# Substitutions in a minibinder against MsrA

The target is bacterial peptide methionine sulfoxide reductase MsrA: MQNIREIYLAGGCFWGVESFMQRIKGVIKAQSGYANGNTDNPSYQEVCAGSGHAEVVKVTYDANQISLAKLLDYFFKVIDPVSINKQGGDIGIQYRTGIYYTDPQDEPVVTAALAQLQTQFDQPLAVENQMLEQYFPAEEYHQEYLVKNPNGYCHIDIQLMNEILKNQ

The starting binder, our first baseline: MISEEEFVRLFKEARKKMSKEEFLEFVKRYFIDYLDEHVLERFLLELAEVEFTEEDIEAYLRQMYKIYMNQKANR

Predicted structure:
């Protein structure tokens, strides 16, 4: 019996975040897109030019196989949660961190997860916690980018990803 | 083979000496035969739009170098 849910995660360049999320047991699909910006139907060029969107990954998961809290534990391992508008060497408002939900019942879970994460940092977290306002799928060439281009750019340390996922 | 330090120095000097348009063309010509076109497009867009501090531009250039070396080795 499946319990299909979705969450939208902004953790920097969506090529790397998509690749990581897709490898988590219980995740059915990870799709790259743009969220919570100032315009409708942005192109990649418009997002890079400051349309206000975050690069996000729409994560479709089976809540009977992995809880939202556990999914967020994985997500937190691959972001710098106090970094403002950059992740790794990627700089820009599109690379800000955030957790965007469509179901209001997710808010308490996200809030609790961030409160627990905050105990590890003296600085305020920069991770947005809010409802998804808008989501637009990214261009097809962005989808499964690291599958199509195995030696392509990934802002997340590949060895770190492998180590995190080894124990699942 | 250019070292990471020589690469960073070269690109920082070029960025200071050239107009923005000249610098973006320099970057394009340097990478066009070696990088995936979408990676190059991203570099050009971000170098055109982002206001880098000196610390941030160095970090950015070091990441560009690593990507370049990785993709050059696979060509």
């Amino acid at each position: 019996m499946q319990n299909i849910r979705e969450i939208y995660l902004a953790g920097g360049c969506f090529w790397g975040v998509e690749s990581f999320m897709q490898r988590i047991k219980g995740v059915i699909k990870a799709q790259s897109g743009y969220a919570n910006g100032n315009t409708d139907n942005p192109s990649y060029q418009e997002v890079c030019a400051g349309s206000g969107h975050a690069e996000v990954v729409k994560v479709t998961y089976d809540a009977n196989q992995i809880s939202l809290a556990k999914l967020l534990d994985y997500f937190f391992k691959v972001i710098d949660p106090v970094s403002i508008n950059k992740q790794g060497g990627d700089i820009g408002i599109q690379y800000r961190t955030g957790i965007y939900y469509t179901d209001p019942q997710d808010e308490p879970v996200v809030t609790a997860a961030l409160a627990q994460l905050q105990t590890q940092f003296d600085q305020p977290l920069a991770v947005e916690n809010q409802m998804l306002e808008q989501y637009f799928p990214a261009e097809e060439y962005h989808q499964e980018y690291l599958v199509k281009n195995p030696n392509g750019y990934c802002h997340i340390d590949i060895q770190l990803m492998n180590e995190i996922l080894k124990n699942q | 083979m250019i070292s990471e330090e020589e690469f960073v120095r070269l690109f920082k000097e070029a960025r200071k000496k050239m107009s923005k348009e000249e610098f973006l063309e320099f970057v394009k010509r340097y990478f066009i035969d070696y990088l995936d076109e979408h990676v190059l497009e991203r570099f050009l867009l971000e170098l055109a739009e982002v206001e880098f501090t000196e610390e941030d531009i160095e970090a950015y250039l070091r990441q560009m170098y690593k990507i370049y070396m990785n993709q050059k080795a696979n060509r």

All structures and binding effects here are computed, not measured.

## Mutant 1

Q: In the binder, Tyr60 grazes the target's Gly89, Ile67 rests against Tyr153, and Asn70 hydrogen-bonds to Asn151's backbone. With p.Tyr60Thr, p.Ile67Glu and p.Asn70Tyr, would binding suffer?

A: Yes, it is predicted to suffer, and no reliable pose emerges. Charge beside an aromatic ring may be unwelcome, but the substitutions cannot be judged separately.

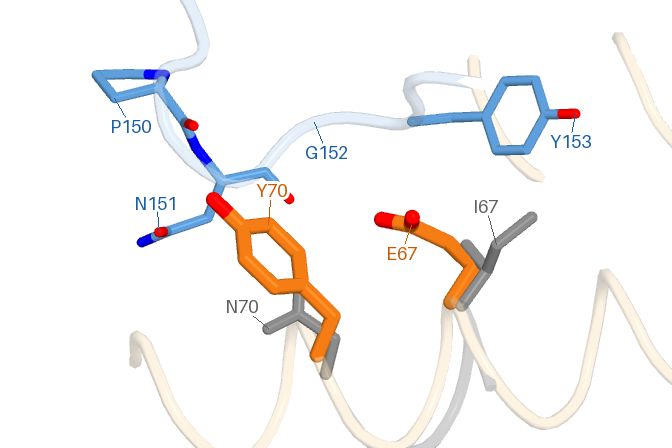
Substitutions p.Asn70Tyr and p.Ile67Glu overlaid on the baseline pose near Asn151 and Tyr153, with old side chains gray, new ones orange and target residues blue. Throughout, dashed lines are the polar contacts of just the one model drawn; some don't hold up in repeat predictions, and the text doesn't count them.

## Mutant 2

Q: Binder Gln63 touches and hydrogen-bonds to the target's Gly89 and Tyr153. How's binding affected by p.Gln63Asn?

A: It isn't, really, in the prediction. The shorter amide keeps only the Gly89 packing, and binder Val50 leaves Ile91. New contacts may compensate: binder Glu46 bonds to Gln94, and Tyr60 meets Ile91. The baseline stays.

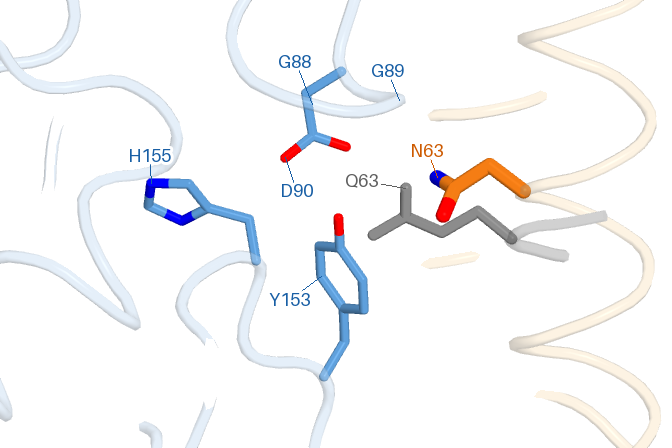
Substitution p.Gln63Asn near the target's Gly89 and Tyr153.

## Mutant 3

Q: Good or bad for binding: p.Tyr60Ile, where the binder's fourth helix only brushes the target's Gly89?

A: Bad, by prediction, with no dependable pose. So faint a contact does not explain the loss.

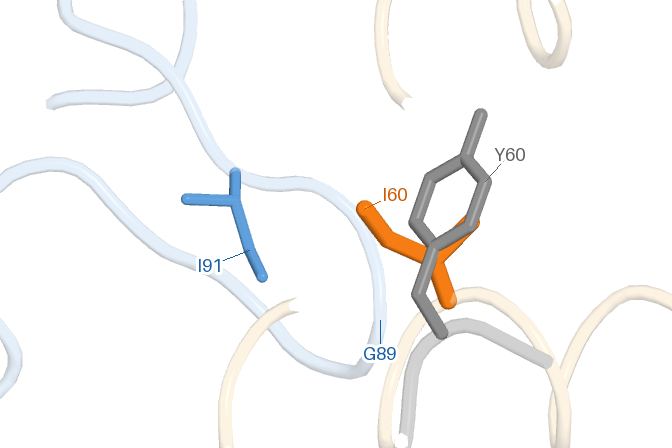
Substitution p.Tyr60Ile near the target's Gly89 and Ile91.

## Mutant 4

Q: Binder Arg42, in the third helix, touches the target's Tyr44 and Tyr153 and forms a salt bridge with Asp90; Ile67 also meets Tyr153. Would you kindly tell me whether p.Arg42Lys with p.Ile67Tyr is a gain or a loss?

A: Seemingly a large predicted gain, and this becomes the baseline. Lys42 keeps Asp90 and Tyr153, trades Tyr44 for Trp15, and hydrogen-bonds to Tyr95. Tyr67 covers Gly152 as well as Tyr153. Binder Gln71 replaces Asn70 in bonding to Asn151's backbone, and Glu41 bonds to Tyr141. The slimmer cation and broader ring may both fit better, though neither is tested alone.

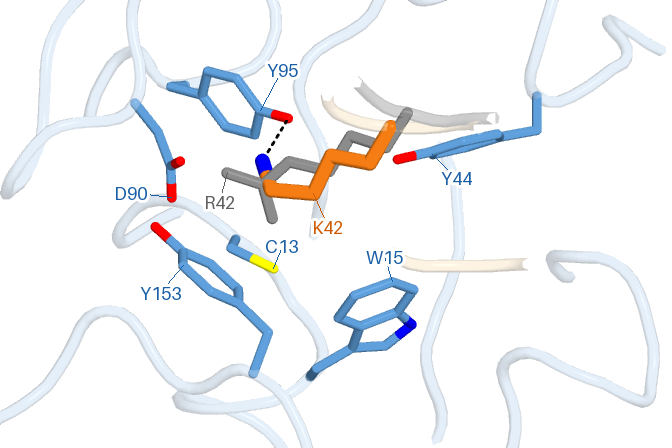
Substitution p.Arg42Lys among the target's Trp15, Asp90, Tyr95 and Tyr153.

## Mutant 5

Q: Binder Asp36 hydrogen-bonds to the target's Tyr145, Leu45 lies against Tyr44, Gln45 and Cys48, and Glu46 bonds to Tyr95 near the like-charged Asp90. Is my colleague right that p.Asp36Phe, p.Leu45Phe and p.Glu46Gly together weaken binding?

A: Yes, predicted binding is far poorer, with no trustworthy pose. Lost hydrogen bonding, crowding and a helix-loosening glycine could each outweigh any relief of charge repulsion.

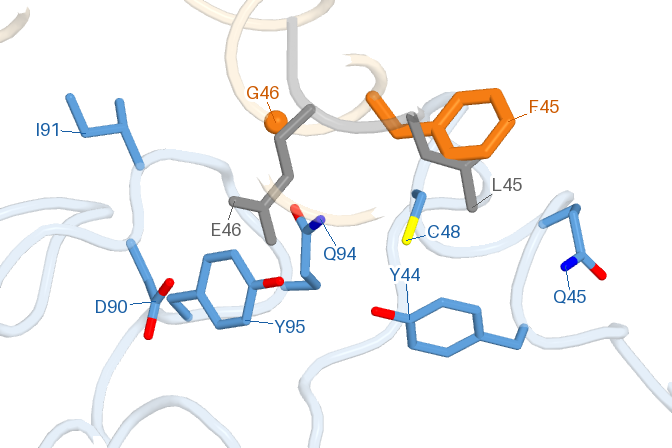
Substitutions p.Leu45Phe and p.Glu46Gly near the target's Tyr44, Cys48, Asp90 and Tyr95.

## Mutant 6

Q: Binder Asp56 pairs with the target's Lys86 and touches Ile91, while Tyr67 covers Gly152 and Tyr153. If p.Asp56Ile and p.Tyr67Ile were made, would binding suffer?

A: Yes, badly, according to the model, which cannot place the binder reliably. Ile67 was compatible with the starting pose, so suspicion falls on the missing salt bridge, without proof.

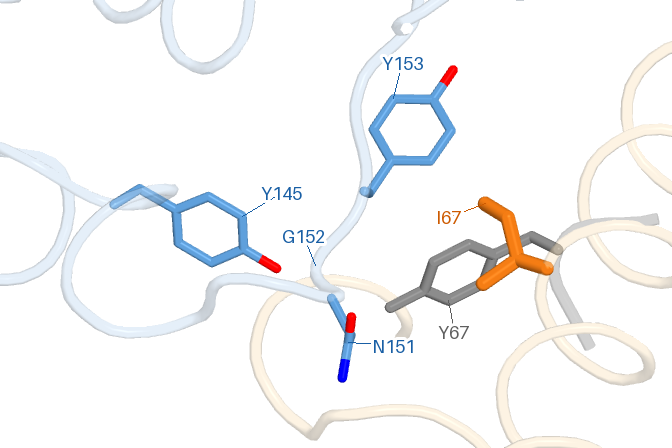
Substitution p.Tyr67Ile overlaid on the baseline pose near Gly152 and Tyr153.

## Mutant 7

Q: Binder Lys42 engages the target's Trp15, Asp90, Tyr95 and Tyr153; Glu49 touches Ala49. How's binding affected by p.Lys42Asn with p.Glu49Asp?

A: Very negatively in the prediction, leaving the pose uncertain. Short, neutral asparagine cannot form the Asp90 salt bridge, a plausible cause, although Asp49 may contribute.

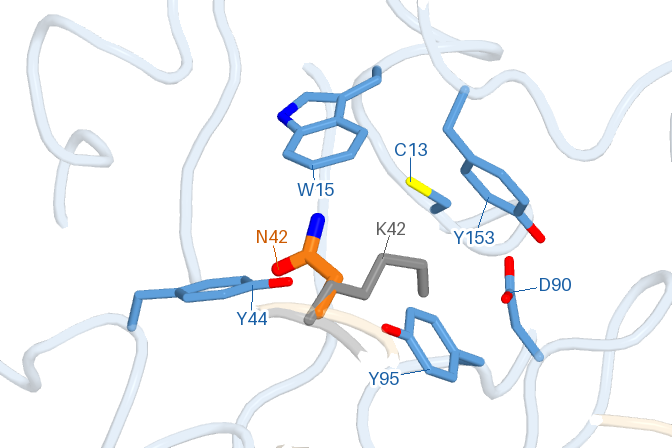
Substitution p.Lys42Asn overlaid on the baseline pose near Trp15, Asp90 and Tyr95.

## Mutant 8

Q: Binder Lys42 pairs with the target's Asp90, and Val50, in a loop, leans on Ile91. Good or bad for binding: p.Lys42Arg with p.Val50Pro?

A: Very bad, the model suggests, and no convincing pose appears. Arginine paired with Asp90 at the start, so proline distorting the loop is a reasonable suspect, but losing lysine may matter too.

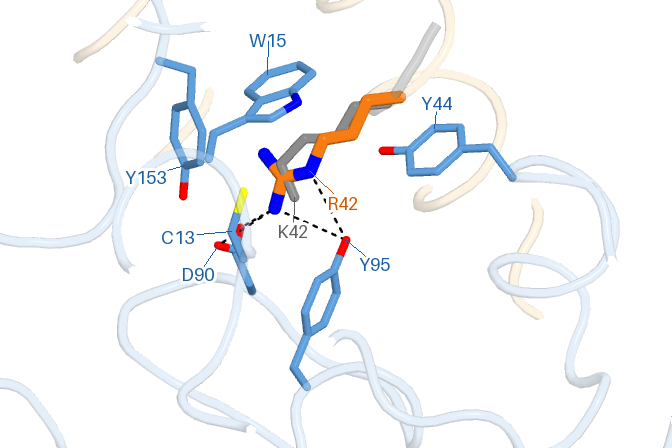
Substitution p.Lys42Arg near the target's Trp15, Tyr44, Asp90 and Tyr95.

## Mutant 9

Q: Binder Glu49, late in the third helix, touches the target's Ala49. In your view, is p.Glu49Tyr a gain or a loss?

A: A predicted gain, which is carried forward. Tyr49 spans both Cys48 and Ala49; a ring probably suits these small, nonpolar residues better than a carboxylate does.

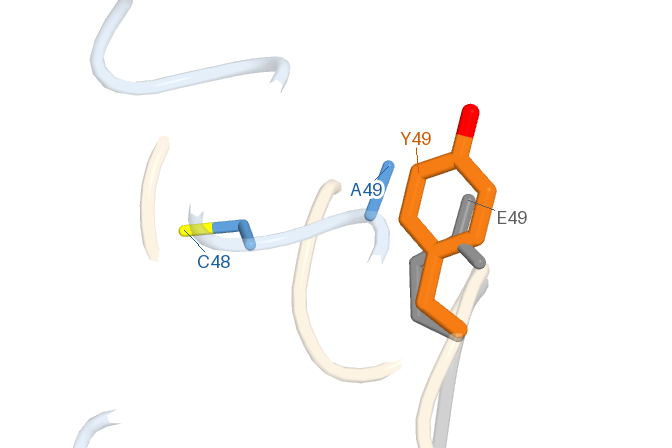
Substitution p.Glu49Tyr beside the target's Cys48 and Ala49.

## Mutant 10

Q: Binder Tyr60 skims the target's Gly89, Tyr67 covers Gly152 and Tyr153, and Gln71 now only grazes Asn151. Is it true, as my colleague thinks, that combining p.Tyr60Gln, p.Tyr67Ala and p.Gln71Glu weakens binding?

A: No, predicted binding is comparable, and the baseline stays. Gln60 and Glu71 remain peripheral, and Ala67 scarcely reaches Tyr153. Several hydrogen bonds disappear, perhaps offset as binder His38, Lys42 and Phe43 meet Tyr145, Cys13 and Tyr153, respectively. Neither replaced tyrosine seems indispensable here.

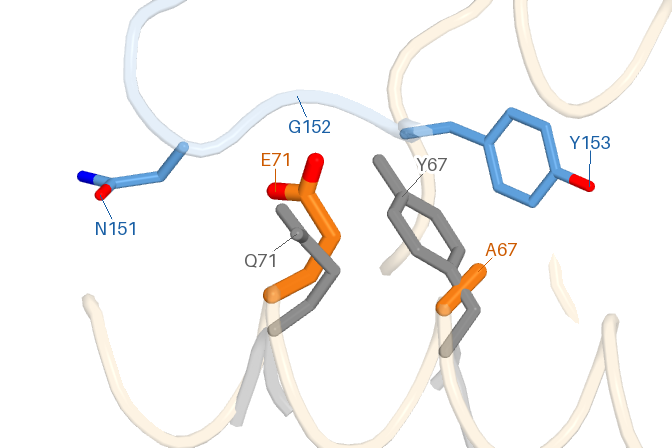
Substitutions p.Tyr67Ala and p.Gln71Glu near the target's Asn151, Gly152 and Tyr153.

## Mutant 11

Q: Binder Glu46 bonds to the target's Tyr95, Phe52 rests on Ile91, and Tyr60 brushes Gly89. Would binding suffer from p.Glu46Val, p.Phe52Ser and p.Tyr60Gly?

A: Yes, a large loss is predicted, without a credible pose. Removing the Tyr95 bond, uncovering Ile91 or loosening a helix with glycine could be responsible.

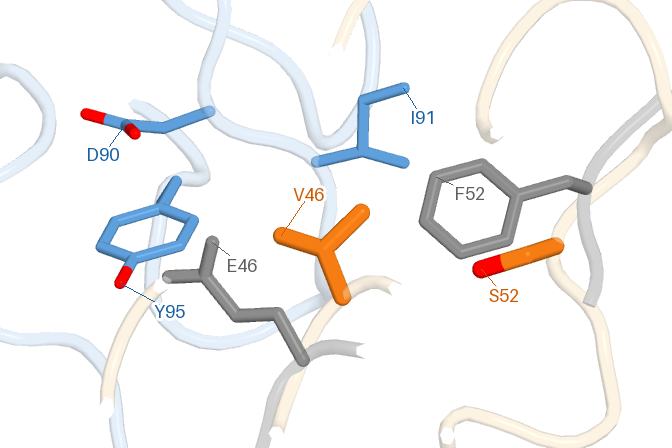
Substitutions p.Glu46Val and p.Phe52Ser overlaid on the baseline pose near Ile91 and Tyr95.

## Mutant 12

Q: Binder Val39 sits against the target's Trp15 and Tyr153. How's binding affected by p.Val39Ala?

A: Positively, in the model, making this the baseline. Ala39 only skims Trp15, Tyr145 and Tyr153, but binder Asp36, Lys42 and Phe43 gain packing against Tyr145, Cys13 and Tyr153, respectively. Less bulk may let the helix settle closer.

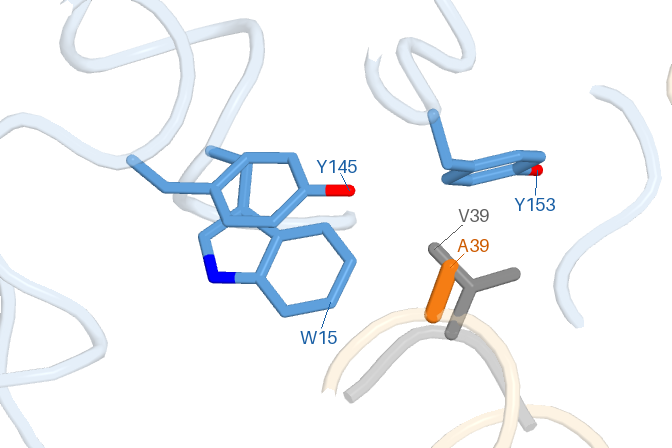
Substitution p.Val39Ala among the target's Trp15, Tyr145 and Tyr153.

## Mutant 13

Q: Good or bad for binding: p.Phe43Tyr, where the binder's ring meets the target's Tyr153?

A: Neither, by prediction, so Phe43 stays. Tyr43 keeps the contact, and its hydroxyl apparently adds nothing. Binder Gln63 loses its bond to Gly89's backbone at no evident cost.

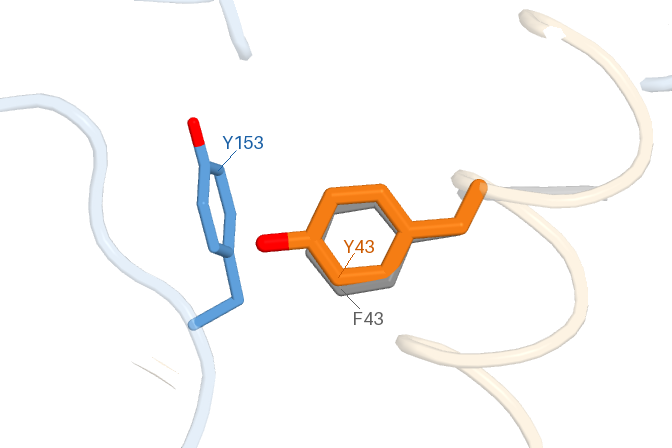
Substitution p.Phe43Tyr beside the target's Tyr153.

## Mutant 14

Q: Binder Ala59 has no lasting target contact, Gln63 bonds to Gly89 and Tyr153, and Asn74 grazes Asn151. Would you kindly judge p.Ala59Glu, p.Gln63Asn and p.Asn74Arg together: gain or loss?

A: Seemingly a gain in predicted binding, and the baseline takes on all three. Glu59 forms a salt bridge with Lys86, and Arg74 lies against Asn151. Asn63 still touches Gly89 but bonds only to Tyr153. Binder Tyr49 also bonds to Gln45, and Tyr60 meets Ile91. Since p.Gln63Asn alone was neutral earlier, the added charge pair or arginine's reach more likely explains the gain.

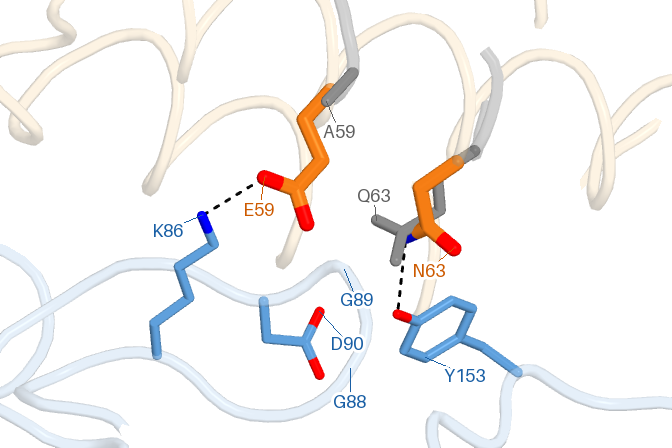
Substitutions p.Gln63Asn and p.Ala59Glu near the target's Lys86, Gly89 and Tyr153.

## Mutant 15

Q: Binder Ala39 skims the target's Trp15, Tyr145 and Tyr153, Glu41 touches Tyr44 and bonds to Tyr141, and Glu59 pairs with Lys86. My colleague thinks p.Ala39Tyr, p.Glu41Trp and p.Glu59Thr together bind more poorly. Do you agree?

A: Yes, predicted binding is far weaker. Tyr39 presses against Trp15 and Tyr153, Trp41 keeps Tyr44 without the Tyr141 bond, and Thr59 loses Lys86. Binder Phe43 and Asn63 lose their packing and bond, respectively, with Tyr153. Bulk at 39 may wedge the partners apart, though the lost polar contacts could matter as much.

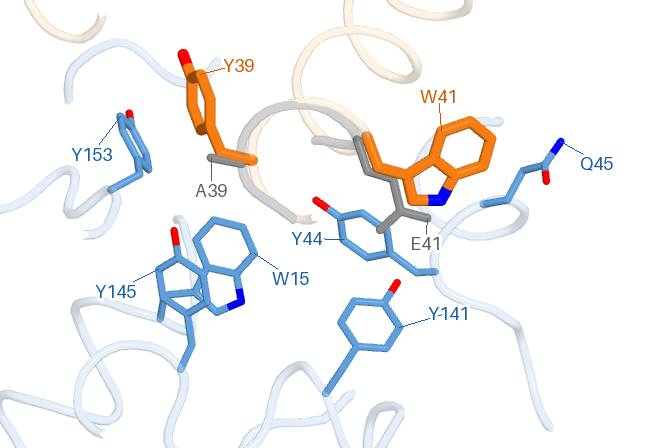
Substitutions p.Ala39Tyr and p.Glu41Trp near the target's Trp15, Tyr44, Tyr141 and Tyr153.

## What the target wants

Mutant 14 is the best design, with a confidently modelled interface and far better predicted binding than the start. It carries p.Val39Ala, p.Arg42Lys, p.Glu49Tyr, p.Ala59Glu, p.Gln63Asn, p.Ile67Tyr and p.Asn74Arg.

Its sequence: MISEEEFVRLFKEARKKMSKEEFLEFVKRYFIDYLDEHALEKFLLELAYVEFTEEDIEEYLRNMYKYYMNQKARR

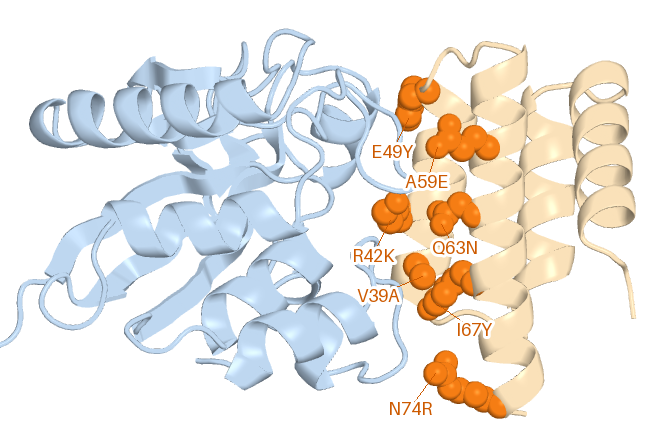
The final complex, with the target pale blue, the binder pale orange and side chains that differ from the start as orange spheres.

Along the binder's third helix, the predictions favor lysine at 42, reaching Asp90 between the target's aromatic rings, a small residue at 39, and tyrosine at 49 over Cys48 and Ala49. These two last preferences rest on single substitutions. Binder Asp36, Glu41 and Glu46 supply hydrogen bonds to target tyrosines, while Leu45, Val50 and Phe52 provide nonpolar cover around Cys48 and Ile91.

Along the fourth helix, they favor acids at 56 and 59 facing Lys86. The target's Tyr153 accepts either ring tried at binder position 43 and either amide at 63; Tyr67 covers it too but appears replaceable. Binder Gln71 and Arg74 extend the interface to Asn151.

The predictions argue against isoleucine at 60. On the weaker evidence of combined substitutions, they also discourage bulk at 39, proline at 50, glycine within the interface helices, and removal of the charges facing Asp90 and Lys86.